Researcher: The target is the Coat F domain-containing protein from Psychrobacillus sp. OK028.

Target sequence: MQAIFEWDLLSIYFMKSGILKVKGGLSMNHNLTELEVEHLRSLIGGHGTVAKKLEAYAQSCTDPELKTIFERDAQAAKQAQQDLMSYLN

Starting minibinder: SSEDEEEIKSLLRKILNSKSKDEIFYYKNKLFKKIKEAIESGDEKMLYIILRIVTKFINGPEDDKNDIYLAGLALLEKVKIFLKAYLIIEDNQ

Co-folded model of the target and the binder:
Amino acid sequence: MQAIFEWDLLSIYFMKSGILKVKGGLSMNHNLTELEVEHLRSLIGGHGTVAKKLEAYAQSCTDPELKTIFERDAQAAKQAQQDLMSYLN
Amino acid sequence: SSEDEEEIKSLLRKILNSKSKDEIFYYKNKLFKKIKEAIESGDEKMLYIILRIVTKFINGPEDDKNDIYLAGLALLEKVKIFLKAYLIIEDNQ
């Protein structure tokens, strides 16, 4: 199963914030404002929290198929976190 | 609207009553599709309706160890992070 929901969130954020409007900005030349950096940090923290909660739900879950879903969703949140962190480089 | 609220409640009931992984994923994806559409159209009311309903459902007097309840909590976390991103975008406009 893919974490399509997490990709949609990331795409929507960057389209609405204008970060994706600059194709070269996805390269190394985009300069983020202080406000954009603070928003990225907030989303990075939020995805980390989601991943930890999903890991805890997987530990509490008794159905092995549902546990796998929670683990995949936790990994997807970690991947979204890493993708967001790449914009800070 | 009351139609939007009943649709969201119906999706949540289907997620929580489902016994199979495929049904849970199907209804979860339908709910997330509605969230995505609301964000793209700027339907802030729909996003707050979803958050309100899911929060009330999760915080009600329920058993904590039910796997279907855990699926509802997982769905709530996804709605919360979507709304956080949406509010950040709104503040930047």

Modeller: Every structure and every effect on binding here is a computational prediction, not a measurement.

Researcher: Does the binder gain or lose affinity with K78Q and N92M?

Modeller: It is predicted to gain, and becomes the reference, the best design so far. On binder helix 4, Lys78 packs against target Phe5 and Asp73 and forms a salt bridge with Glu6; Gln78 instead hydrogen-bonds to Asp73. Asn92 hydrogen-bonds to target His39, whereas Met92 lies against Tyr13, Glu36 and His39. Flexible, nonpolar methionine may suit those rings, but neither swap can be credited alone.

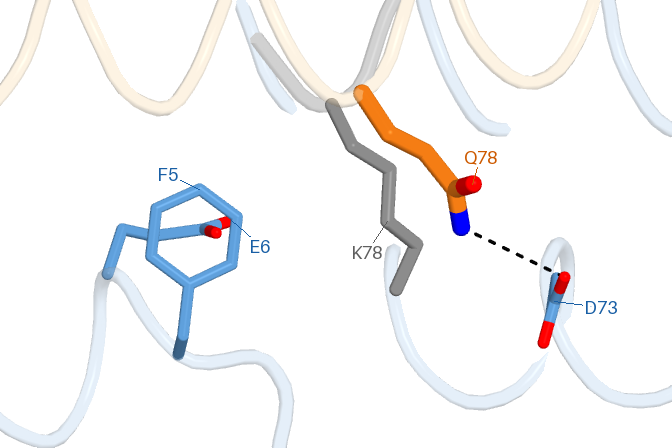
K78Q near target Phe5, Glu6 and Asp73, with the old side chain gray, the new one orange and target residues blue. In every panel, a dashed line is a polar contact in that particular model; the text follows the consensus of the predictions, so the two can differ.

Researcher: How does I89L compare with the reference?

Modeller: It probably matches it, so the reference stays. Ile89, on helix 4, rests on target Leu9 and Tyr13. Leucine finds no steady partner and the pose shifts, suggesting that this packing is dispensable.

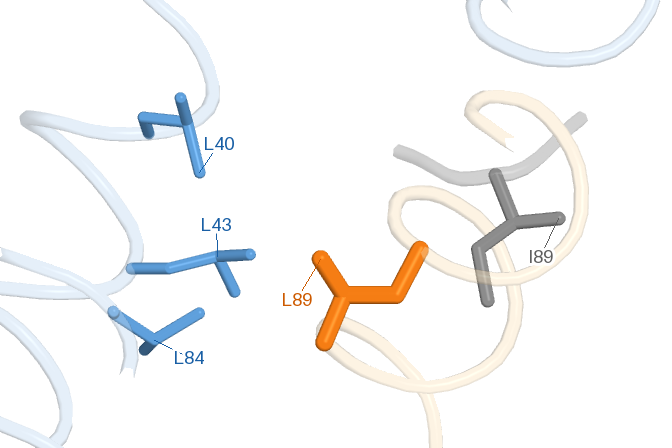
I89L near target Leu40, Leu43 and Leu84, with the old binder overlaid on the new pose.

Researcher: Should L70F and E77T go into affinity maturation?

Modeller: No; they seem to undermine predicted binding severely. On helix 4, Leu70 nestles among target Tyr57, Ser60, Cys61 and Phe70, while Glu77 forms a salt bridge with target Lys53. The variant has no reliable placement. Phenylalanine may crowd its site and threonine cannot supply the charge, so either could be responsible.

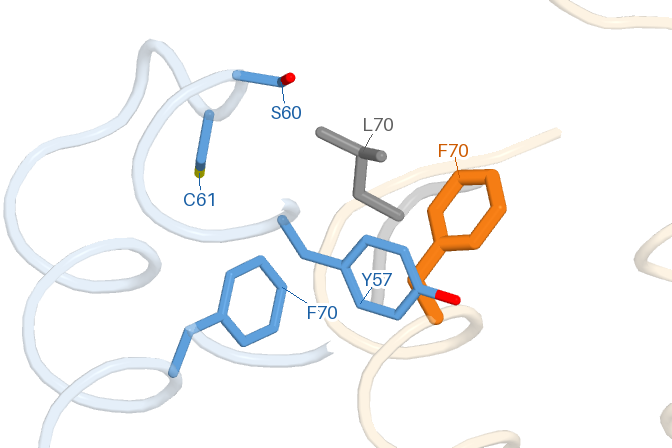
L70F near target Tyr57, Ser60, Cys61 and Phe70, with the variant overlaid on the earlier pose.

Researcher: What is the expected effect of F32Y with A74M?

Modeller: They are expected to diminish binding and are dropped. Phe32, on helix 2, contacts target Phe5; Ala74, on helix 4, sits against target Tyr57 and Phe70. The new pose is uncertain. Methionine may be too large there, or tyrosine's hydroxyl may be unwelcome.

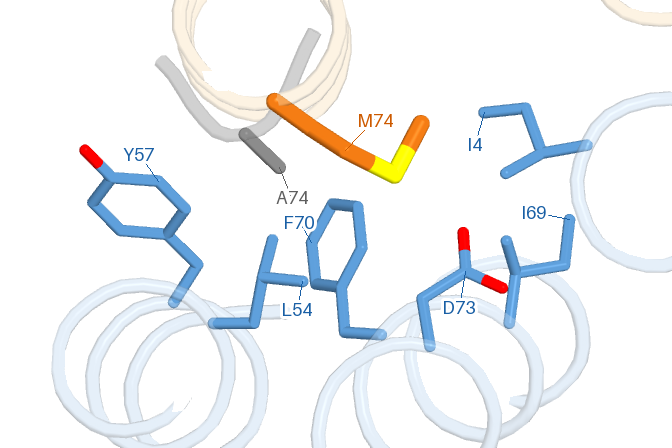
A74M near target Leu54, Tyr57, Phe70 and Asp73.

Researcher: Does K21N gain or lose affinity?

Modeller: Neither, by prediction. Binder Lys21, on helix 2, lies against the similarly charged target Arg72. Asparagine removes that potential repulsion and contacts target Ile69, with no evident benefit. Lysine stays.

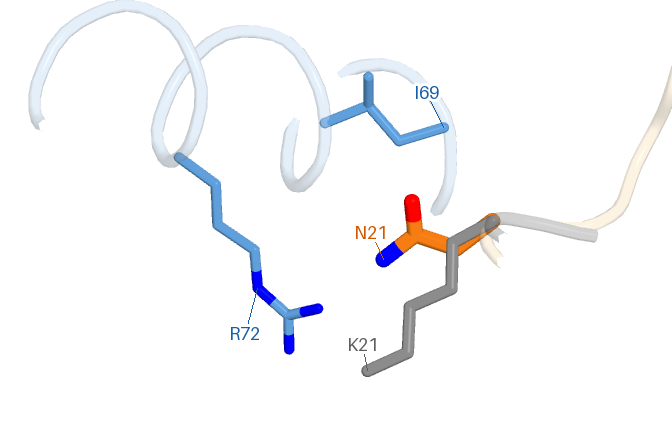
K21N near target Ile69 and Arg72.

Researcher: How do D67L and E77N affect the binder?

Modeller: It probably underperforms the reference by a wide margin. Asp67, on helix 4, hydrogen-bonds to a target loop, through Thr62 and the backbone of Thr62 and Asp63. Leucine's side chain cannot do that, and neutral Asn77 cannot form a salt bridge with target Lys53. No dependable pose emerges, and either loss could matter.

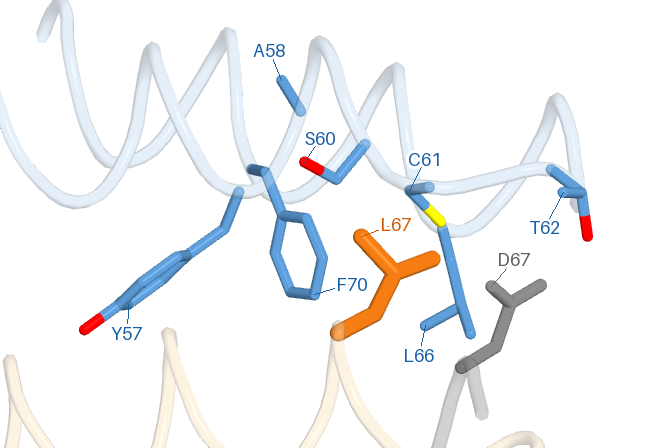
D67L near target Cys61, Thr62 and Leu66, with the variant overlaid on the earlier pose.

Researcher: Should D67M alone go forward?

Modeller: No; it seems to weaken predicted binding and leaves the pose unresolved. Methionine removes a negative charge near target Asp63, but the loop hydrogen bonds apparently matter more than that repulsion.

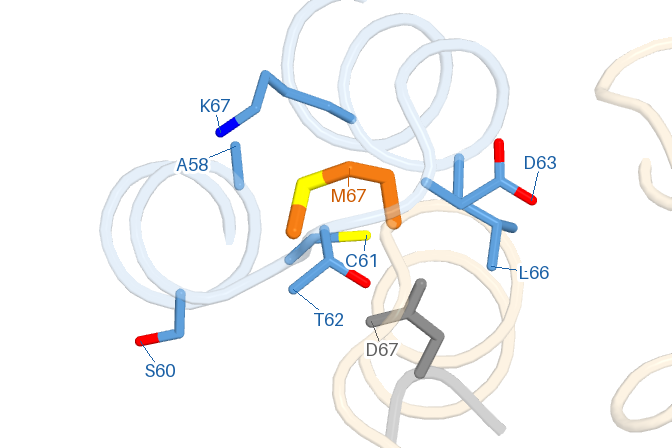
D67M near target Cys61, Thr62 and Asp63, with the variant overlaid on the earlier pose.

Researcher: What should I expect from D67G?

Modeller: Diminished binding is expected, again without a trustworthy pose, so aspartate stays. Glycine has no side chain, so bulk alone cannot explain the losses here. All three replacements lack the carboxylate that presumably holds the target loop.

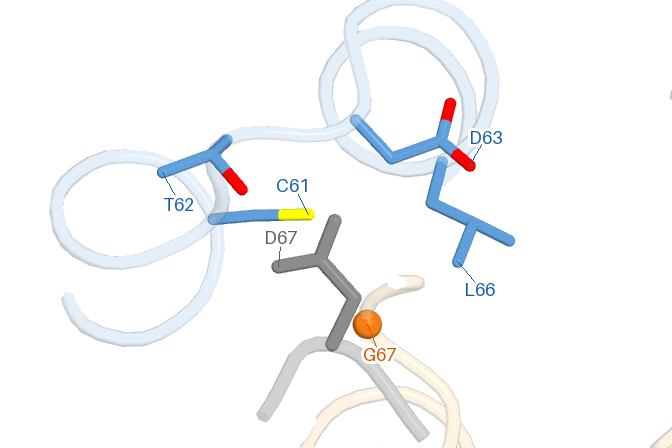
D67G near target Cys61, Thr62, Asp63 and Leu66.

Researcher: Is affinity gained or lost with D91L?

Modeller: Neither is predicted, and the reference stands. Asp91, late in helix 4, only grazes target Leu35 and His39. Leucine merely brushes His39, probably burying too little surface to help.

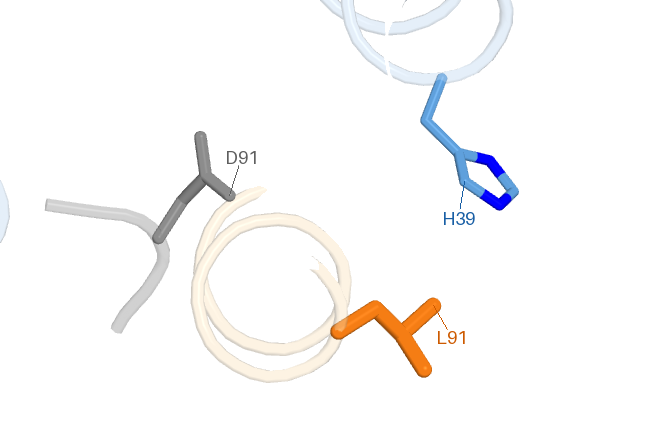
D91L near target His39, with the old binder overlaid on the new pose.

Researcher: How do A85V and I89M compare with the reference?

Modeller: They probably match it and are left out. On helix 4, both alanine and valine at position 85 hardly reach target Leu43. Met89 loses isoleucine's packing on target Leu9 and Tyr13. The pose shifts and binder Asp91 settles against target His39, so the added bulk brings no apparent net gain.

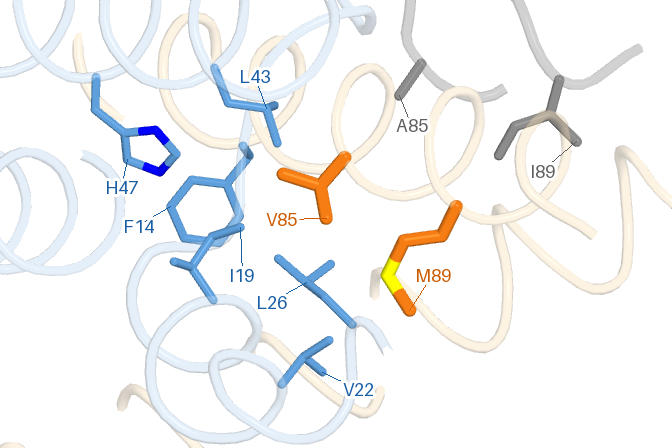
A85V and I89M near target Phe14, Val22, Leu26 and Leu43, with the old binder overlaid on the new pose.

Researcher: Does K36R belong in the maturation round?

Modeller: It is optional; predicted binding seems unaffected, so lysine stays. Lys36, on helix 2, has no stable partner in the reference. Arginine keeps the charge and reaches target Ile12, a contact that seems to add little.

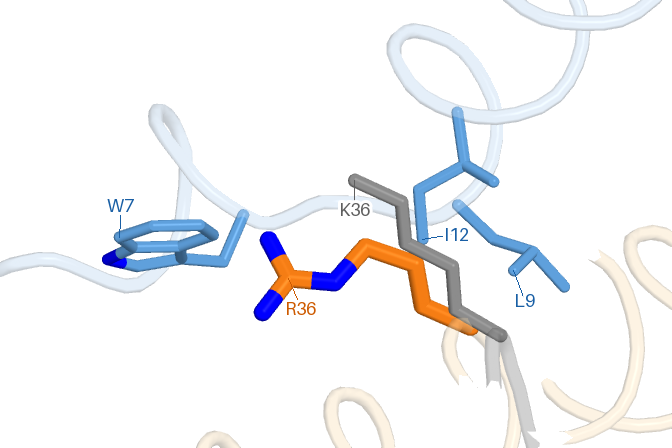
K36R near target Trp7, Leu9 and Ile12, with the old binder overlaid on the new pose.

Researcher: What effect is expected from D91Y?

Modeller: Essentially none, and it is not kept. In a shifted pose, tyrosine skims target Lys16 rather than Leu35 and His39, and binder Lys84 loses its hydrogen bonds to target Ser42. Position 91 looks too peripheral for a ring to help.

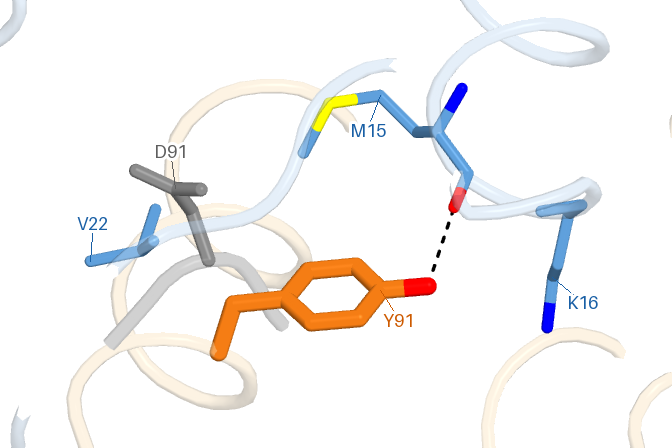
D91Y near target Met15, Lys16 and Val22, with the old binder overlaid on the new pose.

Researcher: Does I89V raise or lower affinity?

Modeller: Neither, as modelled, so isoleucine stays. The shorter valine loses steady contact with target Leu9 and Tyr13, as leucine and methionine do. That packing again seems expendable.

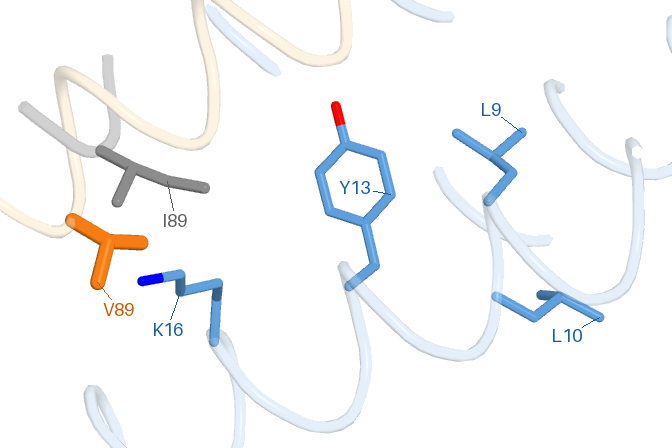
I89V near target Leu9, Leu10, Tyr13 and Lys16.

Researcher: How does I24A affect the binder?

Modeller: It probably matches the reference, which stands. Ile24, on helix 2, touches target Ile69. Alanine gives up that hydrophobic contact, while binder Ala85 gains one with target Tyr13, possibly compensating.

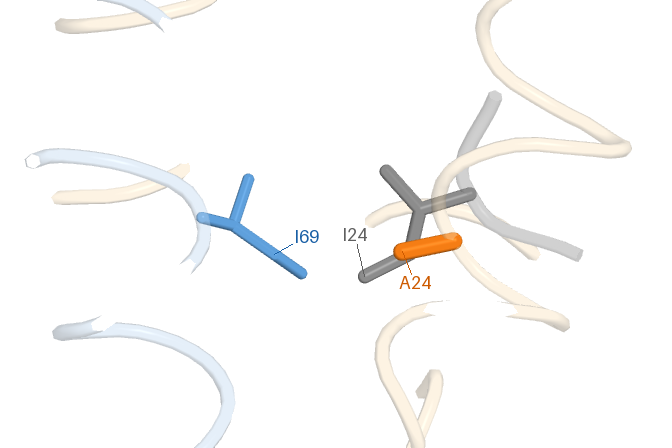
I24A near target Ile69.

Researcher: Should F25L be included?

Modeller: It is optional, with predicted binding seemingly unchanged, so phenylalanine stays. Phe25, on helix 2, leans on target Met1, whereas leucine has no consistent partner. A contact at the very tip of the target chain may be worth little.

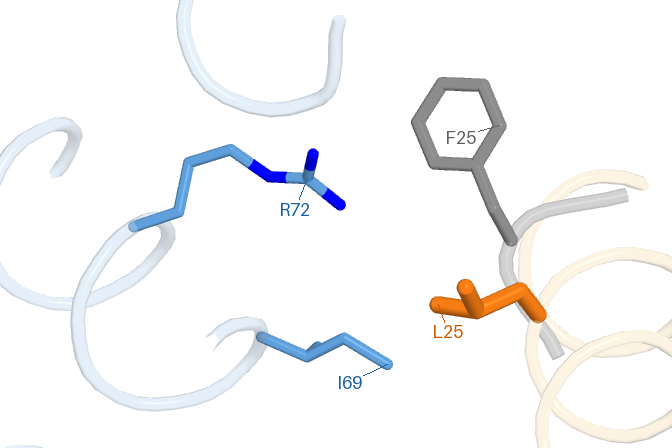
F25L near target Ile69 and Arg72, with the old binder overlaid on the new pose.

Researcher: What is the expected effect of L75F?

Modeller: It is expected to enhance binding greatly, and becomes the reference. Leu75, on helix 4, has no lasting target contact, but phenylalanine packs against target Phe14. The pose shifts: binder Phe32 gains target Leu10, and binder Lys21 meets Leu66 and forms a salt bridge with Glu65. Some packing is lost, including binder Leu70 on target Cys61. The broad ring plausibly completes a hydrophobic cluster around Phe14, though the whole rearrangement may contribute.

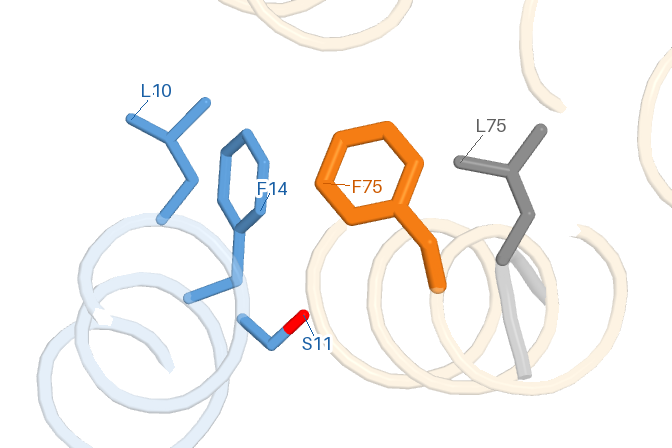
L75F near target Leu10, Ser11 and Phe14, with the old binder overlaid on the new pose.

Researcher: Do K21M and E77Q gain or lose affinity?

Modeller: They are predicted to lose a great deal and are dropped. Binder Lys21 now forms salt bridges with target Asp63 and Glu65; methionine keeps only the packing on Leu66. Gln77 still touches target Lys53, but without a salt bridge. The pose shifts, and binder Phe32 leaves target Tyr13 and Phe14. Lost charge pairing is the likely cause, although the swaps cannot be separated.

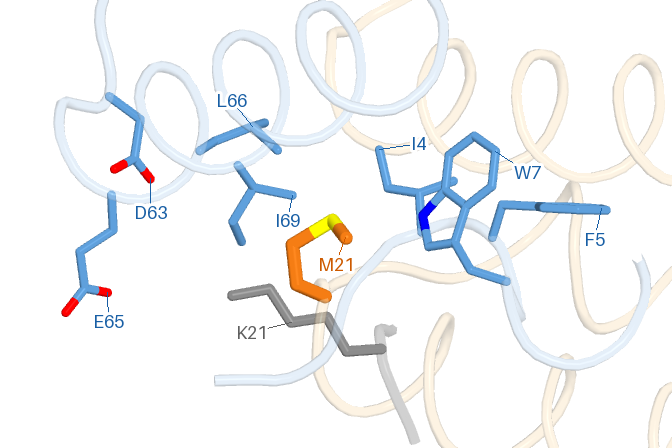
K21M near target Asp63, Glu65 and Leu66.

Researcher: Which design is best overall?

Modeller: The one carrying L75F, K78Q and N92M, with a confidently modelled interface and far better predicted binding than the start.

Final sequence: SSEDEEEIKSLLRKILNSKSKDEIFYYKNKLFKKIKEAIESGDEKMLYIILRIVTKFINGPEDDKNDIYLAGLAFLEQVKIFLKAYLIIEDMQ

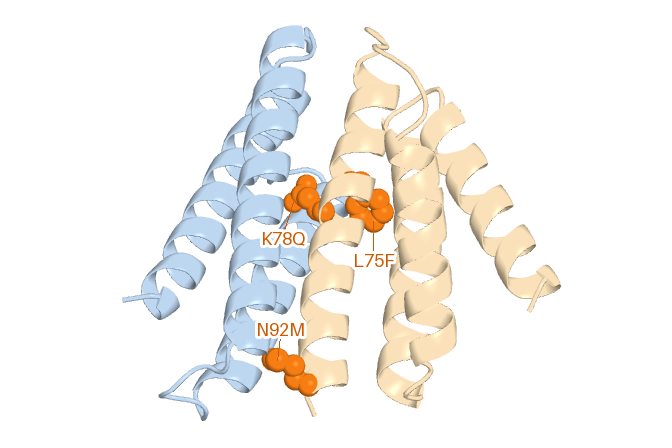
The final complex, with the target pale blue, the binder pale orange and the changed side chains as orange spheres.

Researcher: What does this target want from a binder?

Modeller: The predictions favor an aromatic ring at binder position 75, joining Phe32 and Phe82 around target Phe14, and aspartate at 67 to hydrogen-bond to the target's Thr62–Asp63 loop. Both are supported by single swaps.

Paired swaps give less certain support to binder Gln78 for hydrogen bonding to target Asp73, Met92 against target His39, and compact nonpolar Leu70 and Ala74 against target Tyr57 and Phe70. They also favor binder Glu77 opposite target Lys53 and, in the final pose, binder Lys21 opposite target Asp63 and Glu65.

The swaps at binder positions 24, 25, 36, 85, 89 and 91 make little predicted difference, though all precede the L75F rearrangement. The predictions argue against removing the carboxylate at 67 and, more tentatively, against enlarging 70 or 74 or neutralizing those salt bridges.